The target is a PIN domain-containing protein from Pseudomonadota: MRVDPSVLLVYERVVVDTNVLLSAALSPNGTPATLLDSLLQVGKLVFSAATFAELEGRIWLPKFDRYLPMDRRRRLLHELNACSIWVDVPPTIAARQFSRDVNDDVFIHTAITAGVSRLVTGDDDLLCLHPLDGLHILSPRQALEELTR

The starting binder is a nanobody (VHH): QVQLQESGGGLVQAGGSLRLSCAASERIFSRYPMGWFRQGPGKEREFAAAIGRIFGSTYYADSVKGRFTISRDNDKNTVYLQMNSLKPDDTAVYYCAAFGGDFAVSMYDENEYDYWGQGTQVTVSS

Predicted starting complex, target first:
Amino acid sequence: MRVDPSVLLVYERVVVDTNVLLSAALSPNGTPATLLDSLLQVGKLVFSAATFAELEGRIWLPKFDRYLPMDRRRRLLHELNACSIWVDVPPTIAARQFSRDVNDDVFIHTAITAGVSRLVTGDDDLLCLHPLDGLHILSPRQALEELTR
Amino acid sequence: QVQLQESGGGLVQAGGSLRLSCAASERIFSRYPMGWFRQGPGKEREFAAAIGRIFGSTYYADSVKGRFTISRDNDKNTVYLQMNSLKPDDTAVYYCAAFGGDFAVSMYDENEYDYWGQGTQVTVSS
């Protein structure tokens, strides 16, 4: 299956929420892992300081010690830091409220700042905002179906 | 020049197990998804298994699902294919392969793979 050229443009840069990244790391056989390895083959992830800090804070929680060896967590963070695009979210964007949970807004702030057209999340509080102007907010399954149609 | 090197092939009885190894150059291993293809006698080469680079996503042909397991060892730049419950129909030359392009996501399509090993023979006797 080939990637559609129009899909290559929209996935050149993409924001993916923390839970999708953690799910991909925990379950190589799952849709999040398939999606993330495919996204990184055709494009780059986008982080802000806030979204990367959330990933770092979550991935080192002790509950993952049984499932994710420390060297795997270090390698994953190193790879994502090195191969991703970084944006500085302006205070005016960071102050905007979009969802019921202010902690989830950082992904929308990052997506708007970077001018990306795709945000991938499994969070219903974010999914219910789709479409947000030019930002499509998709589940991992929806994004994988679009990428591999 | 050898950028991918298979080993571990041989003769095994039906029901037996083998593990194939593919040692890759650091440049290929660190950049591309890798997989295994096989070509049985008088048959066209077909996909067997593949593994993604960063999250280790796995892909299998239906004919090998549940019997074969692909894995990678990042410290050794090596991909493994553990083959259990082998059948005579698994007899083939097994090729290690790696992607060569940046915009392909079809792990099943051999045309997406630009780097190929020399192959290792697996023979399953009945």

The site is mostly helical. Binder F55, in CDR2, sits in a largely hydrophobic patch formed by target A24, A25, A33, L36, L40 and L76. Beside it, target D37 hydrogen bonds to the binder backbone from I54 to S57 and to the S57 side chain. CDR1 rests against target Q41, CDR3 reaches target M1, V3, L8 and S38, and framework D75 forms a salt bridge with target R75.

Numbering is sequential along each chain and follows no antibody scheme. All structures and effects on binding here are computed, not measured. Each variant is built on the incumbent, the best design so far.

## Variant 1

F55G/F103L is predicted to be very harmful, so the starting design remains the incumbent. No reliable complex emerges. Glycine removes the ring that fills the hydrophobic patch, a likely cause, although the CDR3 side chain against target L8 shrinks too.

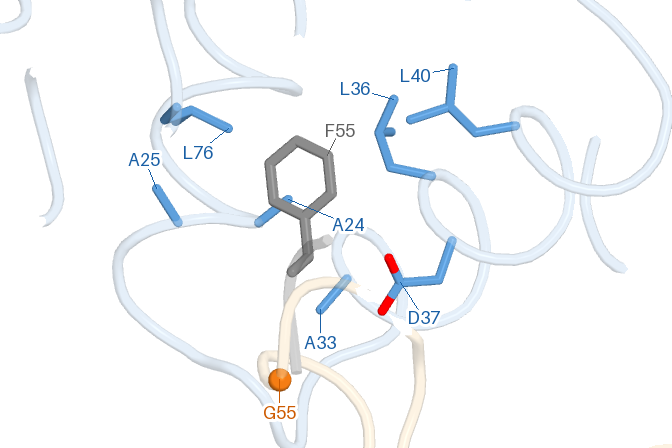
F55G laid onto the earlier pose among target A24, A25, L36, L40 and L76, with the old side chain gray, the new one orange and target residues blue. The close-ups each come from a single predicted structure, whose polar contacts are dashed; the text counts only contacts that most of the models share.

## Variant 2

G52Y/Y59H/G101F is modelled as harmful. Replacing the glycines adds packing, with binder Y52 against target D37 and Q41 and binder F101 against target R2, while H59 keeps the contact with target T34. However, binder S57 stops packing against target D37, so the new tyrosine may crowd CDR2.

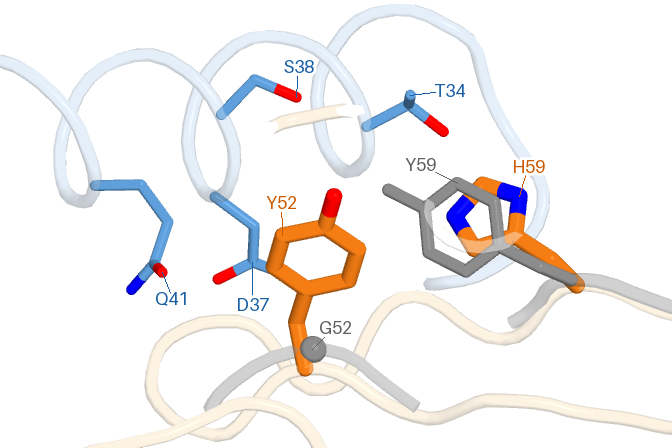
G52Y and Y59H beside target T34, D37, S38 and Q41.

## Variant 3

The prediction for S57T/G101R/D102N/V105I is strongly harmful. The binder's placement becomes uncertain. Threonine keeps a hydroxyl, but its added methyl may disturb the close fit of binder position 57 against target A33 and D37. The CDR3 mutations could also contribute.

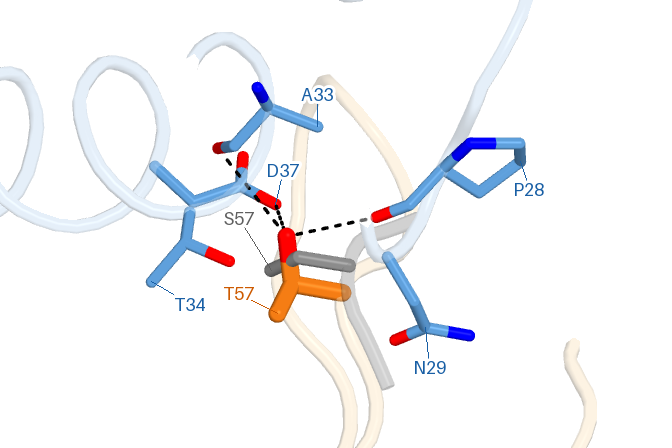
S57T near target P28, N29, A33, T34 and D37.

## Variant 4

P33Q/F103I is expected to be harmful. Binder I103 still meets target L8, but Q33 in CDR1 only grazes target Q41, where proline packed. Binder V105 also trades its packing against target V3 and S38 for a backbone hydrogen bond with that valine. The lost packing plausibly outweighs the gain.

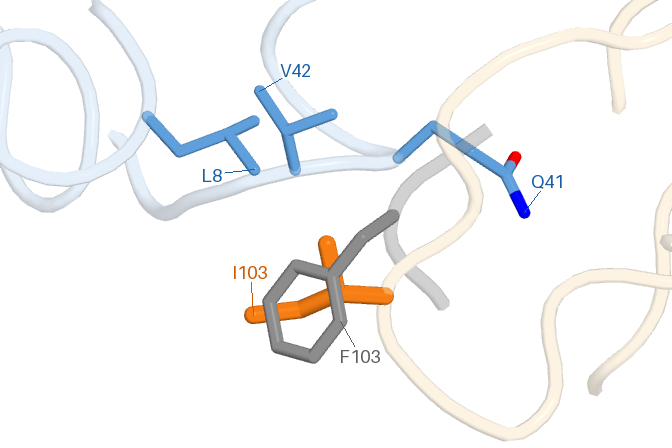
F103I with target L8, Q41 and V42.

## Variant 5

Modelling finds F55N/F103W very harmful. There is no dependable pose to inspect. Small, polar asparagine is probably a poor substitute for phenylalanine among the target's alanines and leucines, though the bulkier tryptophan in CDR3 may share the blame.

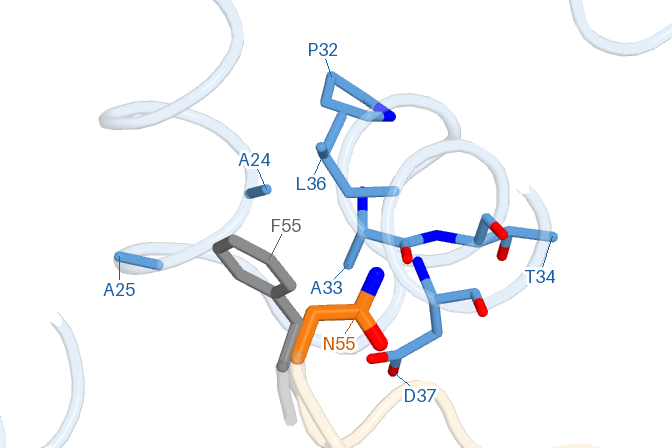
F55N superimposed on the earlier pose, near target A24, A25, A33, L36 and D37.

## Variant 6

Y59I/F99L is predicted to be helpful and becomes the incumbent. In CDR2, I59 lies against target T34 as tyrosine did, and in CDR3, L99 still only brushes target Q41. Elsewhere, binder V105 exchanges packing against target S38 for a backbone hydrogen bond and gains contact with target V42, while binder T58 loses its hydrogen bond to target N29. The benefit may come indirectly from CDR3 settling, and neither mutation can be credited alone.

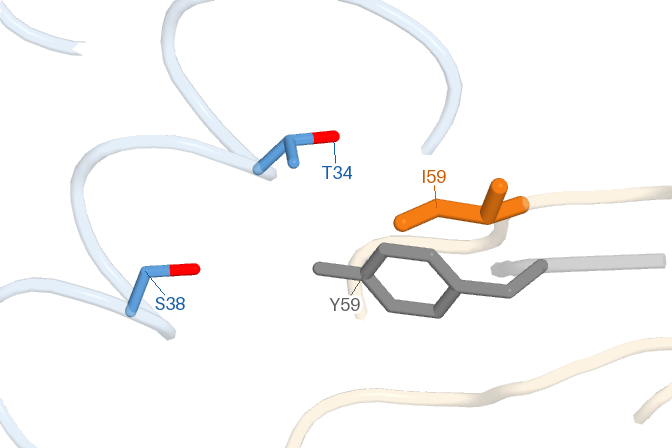
Y59I beside target T34 and S38.

## Variant 7

G52V/I54V/S57Y comes out as very harmful in the prediction. The complex is no longer well defined. All three mutations reshape CDR2 around target D37: V52 adds bulk, V54 shortens the side chain that met target L40, and Y57 is probably too long to reproduce serine's hydrogen bond.

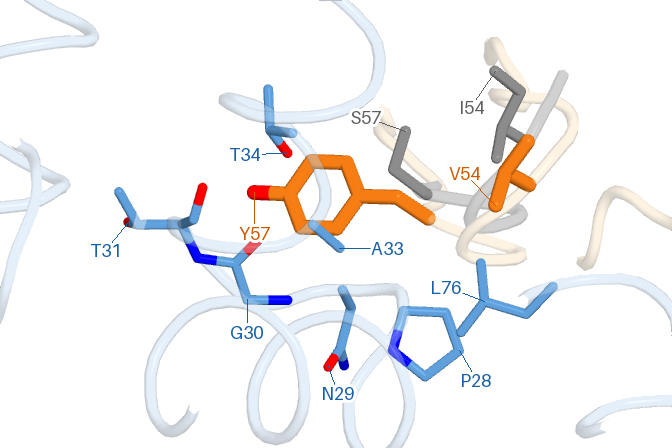
S57Y and I54V laid onto the earlier pose, with target P28, N29, A33, T34 and L76.

## Variant 8

A strongly harmful effect is computed for F55Y/S57A/I59D/A104P. No trustworthy pose results. Binder A57 lacks the hydroxyl that bonds to target D37, and binder D59 brings negative charge to the same region. Either could matter, as could the added hydroxyl at 55 or the proline in CDR3.

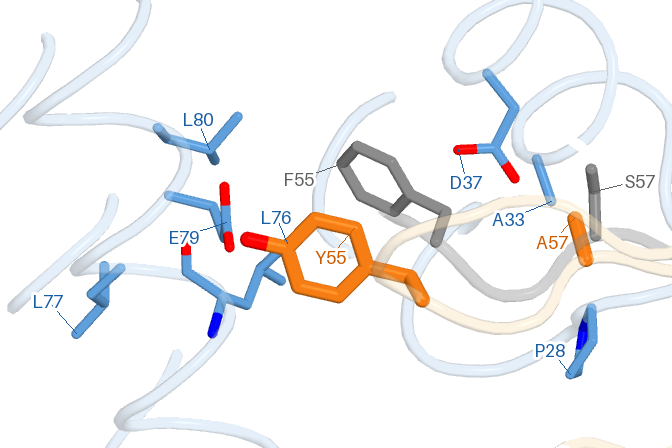
F55Y and S57A overlaid on the earlier pose, near target A33, D37, L76 and L80.

## Variant 9

D102N/F103Y/V105A is computed to be helpful and is carried forward as the incumbent. CDR3 rearranges its contacts. Binder residue 103 leaves target L8 to lie against target T34, D37 and S38, with a backbone hydrogen bond to target Q41. Where aspartate had no stable contact, binder N102 meets target V3 and V42 and bonds to the backbone of target S38. Binder residue 105 gives up those same partners for target T148.

Binder A104 also gains a backbone hydrogen bond to target S38, and binder E112 a salt bridge with target R2. Removing a charge at 102 and bulk at 105 may together let the loop fit the helix more closely.

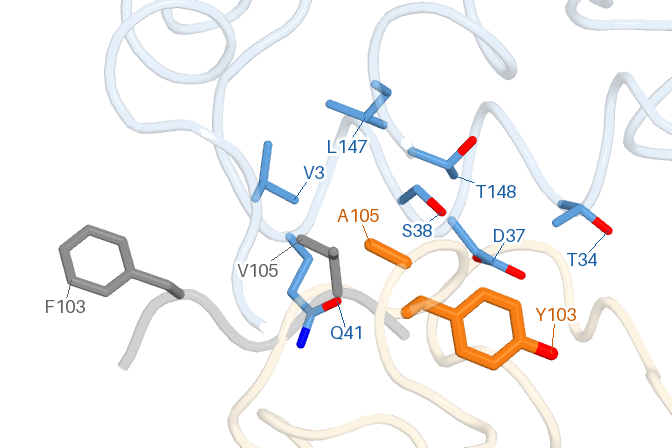
V105A and F103Y, with the old binder laid onto the new pose, among target V3, T34, D37, S38, Q41 and T148.

## Variant 10

R31T/M34L is predicted to be harmless but brings no clear gain, so the incumbent stays. Neither CDR1 position has a stable target contact beforehand, and afterwards T31 merely skims target Q41.

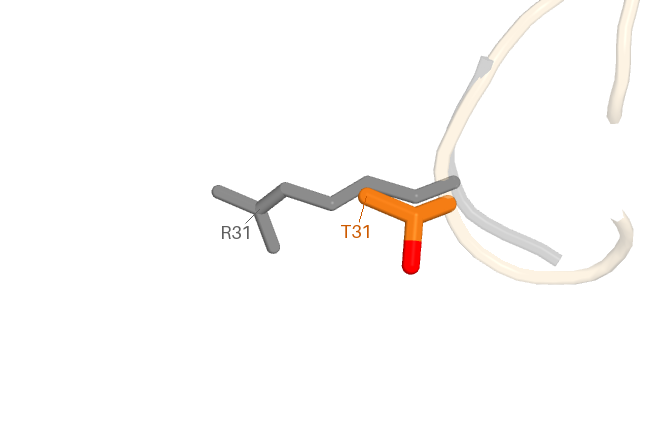
R31T, with no target residue close enough to draw.

## Variant 11

R31T/E112K is modelled as roughly neutral and is not kept. Binder T31 makes no lasting contact. Binder K112 loses glutamate's contacts with target M1 and replaces the salt bridge to target R2 with a nearby like charge. The apparent lack of cost suggests that this pairing at the target's N-terminus contributes little.

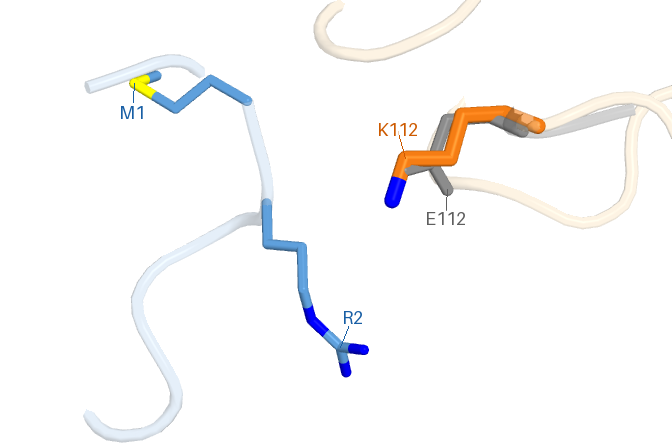
E112K next to target M1 and R2.

## Variant 12

I59Y/G100S/E110P is expected to be harmful. Binder S100 loses the backbone hydrogen bond that glycine made to target R2. Binder Y59 and P110 have no stable contacts, and T58 regains its bond to target N29. Serine may restrict a CDR3 shape that glycine allows, but its effect is not isolated.

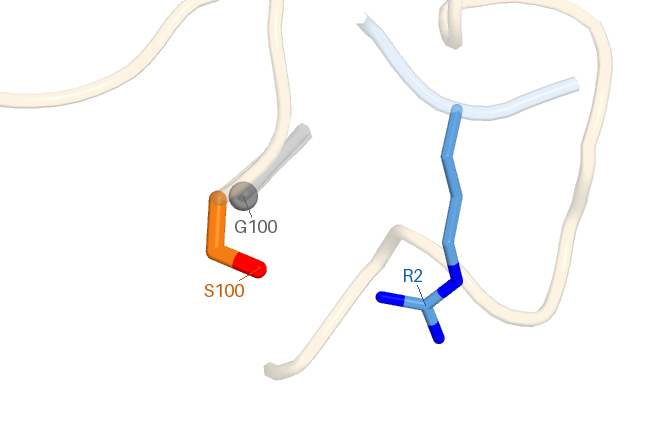
G100S near target R2.

## Variant 13

For M107R/Y108G, the predicted effect is very harmful. Neither original CDR3 residue steadily touches the target, and R107 only grazes target T34 and D37. Yet CDR2 changes: despite some new contacts, it loses packing against target E79 and L80 and a backbone hydrogen bond with target P28. Binder Y108 may support the loops from within, though direct contacts do not explain so large a loss.

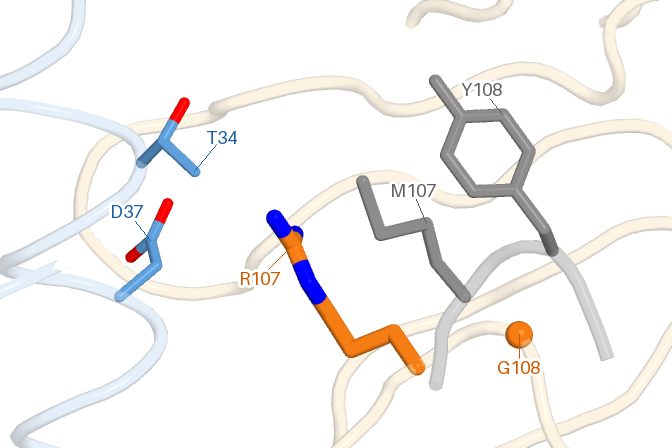
M107R and Y108G with target T34 and D37.

## Variant 14

G52A/Y103P is computed to be strongly harmful. The pose shifts. Binder P103 loses tyrosine's packing against target T34, D37 and S38 and its backbone bond to target Q41, consistent with proline having neither an aromatic ring nor a backbone NH. Binder A52 now presses against target D37, while binder I54 loses its bond to that residue. Both mutations may contribute.

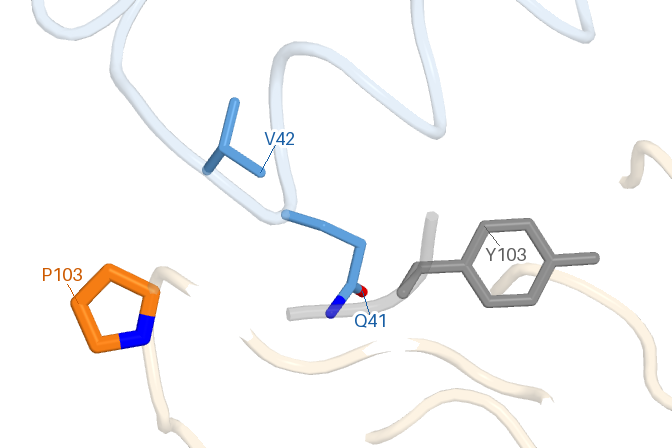
Y103P, with the old binder laid onto the new pose, beside target Q41 and V42.

## Variant 15

Modelling marks S57T/D109T as very harmful. The binder again cannot be placed reliably. Since D109 in CDR3 scarcely reaches target M1, the likelier cause is the branched side chain at binder position 57, where serine fits against target A33 and D37.

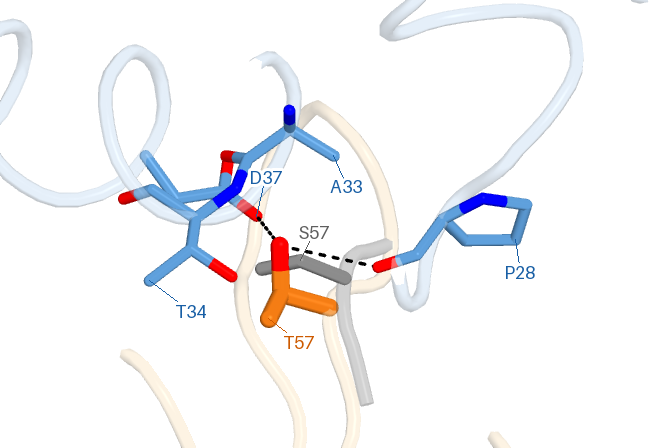
S57T among target P28, A33, T34 and D37.

## Variant 16

F55Y/I59Q/Y103Q/E112W is predicted to be harmful. Binder Y55 stays in the hydrophobic patch and bonds to the backbone of target L21, so tyrosine can fit, though packing against target L80 is lost. Binder Q59 gains a hydrogen bond to target T34, and W112 touches target R2 without a salt bridge. Binder Q103 loses tyrosine's packing along the helix, which may outweigh the new hydrogen bonds.

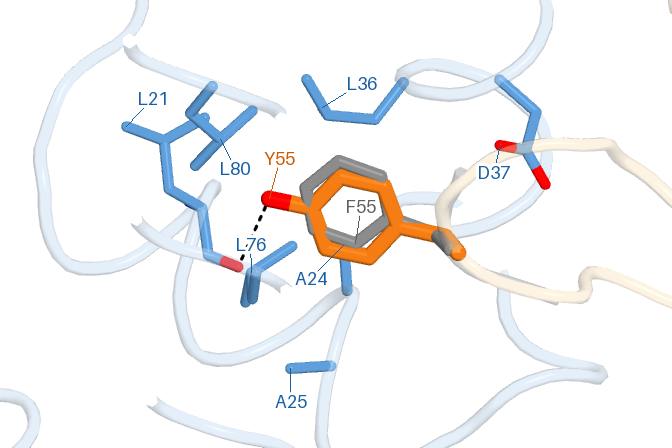
F55Y surrounded by target L21, A24, A25, L36, L76 and L80.

## Variant 17

R31T/I59Y/M107R/E110P is modelled as helpful and takes over as the incumbent. Binder T31, Y59 and P110 make no stable contacts, R107 just brushes target T34, and G100 loses its bond to target R2. These contacts do not explain the gain. The result does point to G100S and Y108G as the likelier problems in variants 12 and 13, and suggests that the bond to target R2 is dispensable.

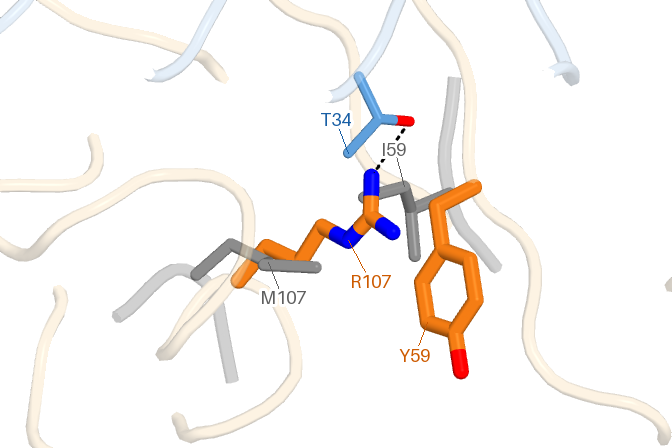
M107R and I59Y near target T34.

## The resulting design

Variant 17 is the best overall, with a confidently modelled interface and predicted binding far better than the start. It carries R31T/F99L/D102N/F103Y/V105A/M107R/E110P, with position 59 back to tyrosine.

Its sequence is: QVQLQESGGGLVQAGGSLRLSCAASERIFSTYPMGWFRQGPGKEREFAAAIGRIFGSTYYADSVKGRFTISRDNDKNTVYLQMNSLKPDDTAVYYCAALGGNYAASRYDPNEYDYWGQGTQVTVSS

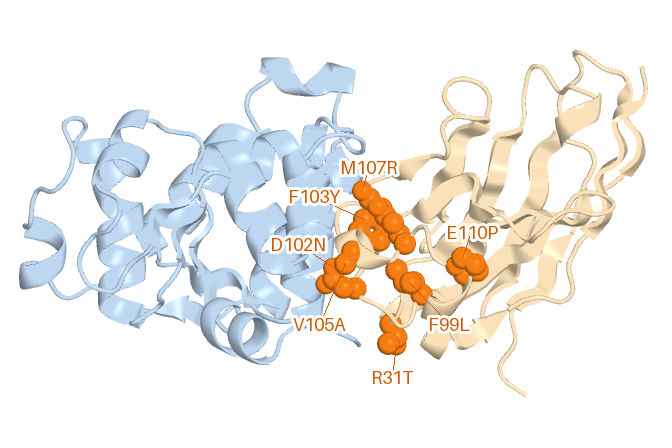
The whole final complex, with the target pale blue, the binder pale orange and side chains that differ from the start as orange spheres.

## What this target wants

The predictions favor a CDR2 anchor, with phenylalanine at binder position 55 against target A24, A25, L36, L40, L76 and L80, and the backbone of binder residues 54 to 57 bonded to target D37. They favor small residues around it, serine at 57 and glycine at 52. Every variant altering 52, 55 or 57 fares worse, though always alongside other mutations.

In CDR3, they favor neutral N102, aromatic Y103 and small A105 together, with backbone hydrogen bonds to target S38 and Q41. Binder P33 and D75 retain their contacts with target Q41 and R75, while binder positions 31 and 112 appear tolerant of change. The predictions argue against a small or non-aromatic polar residue at 55, added bulk at 52 or 57, and losing the ring at 103 or 108.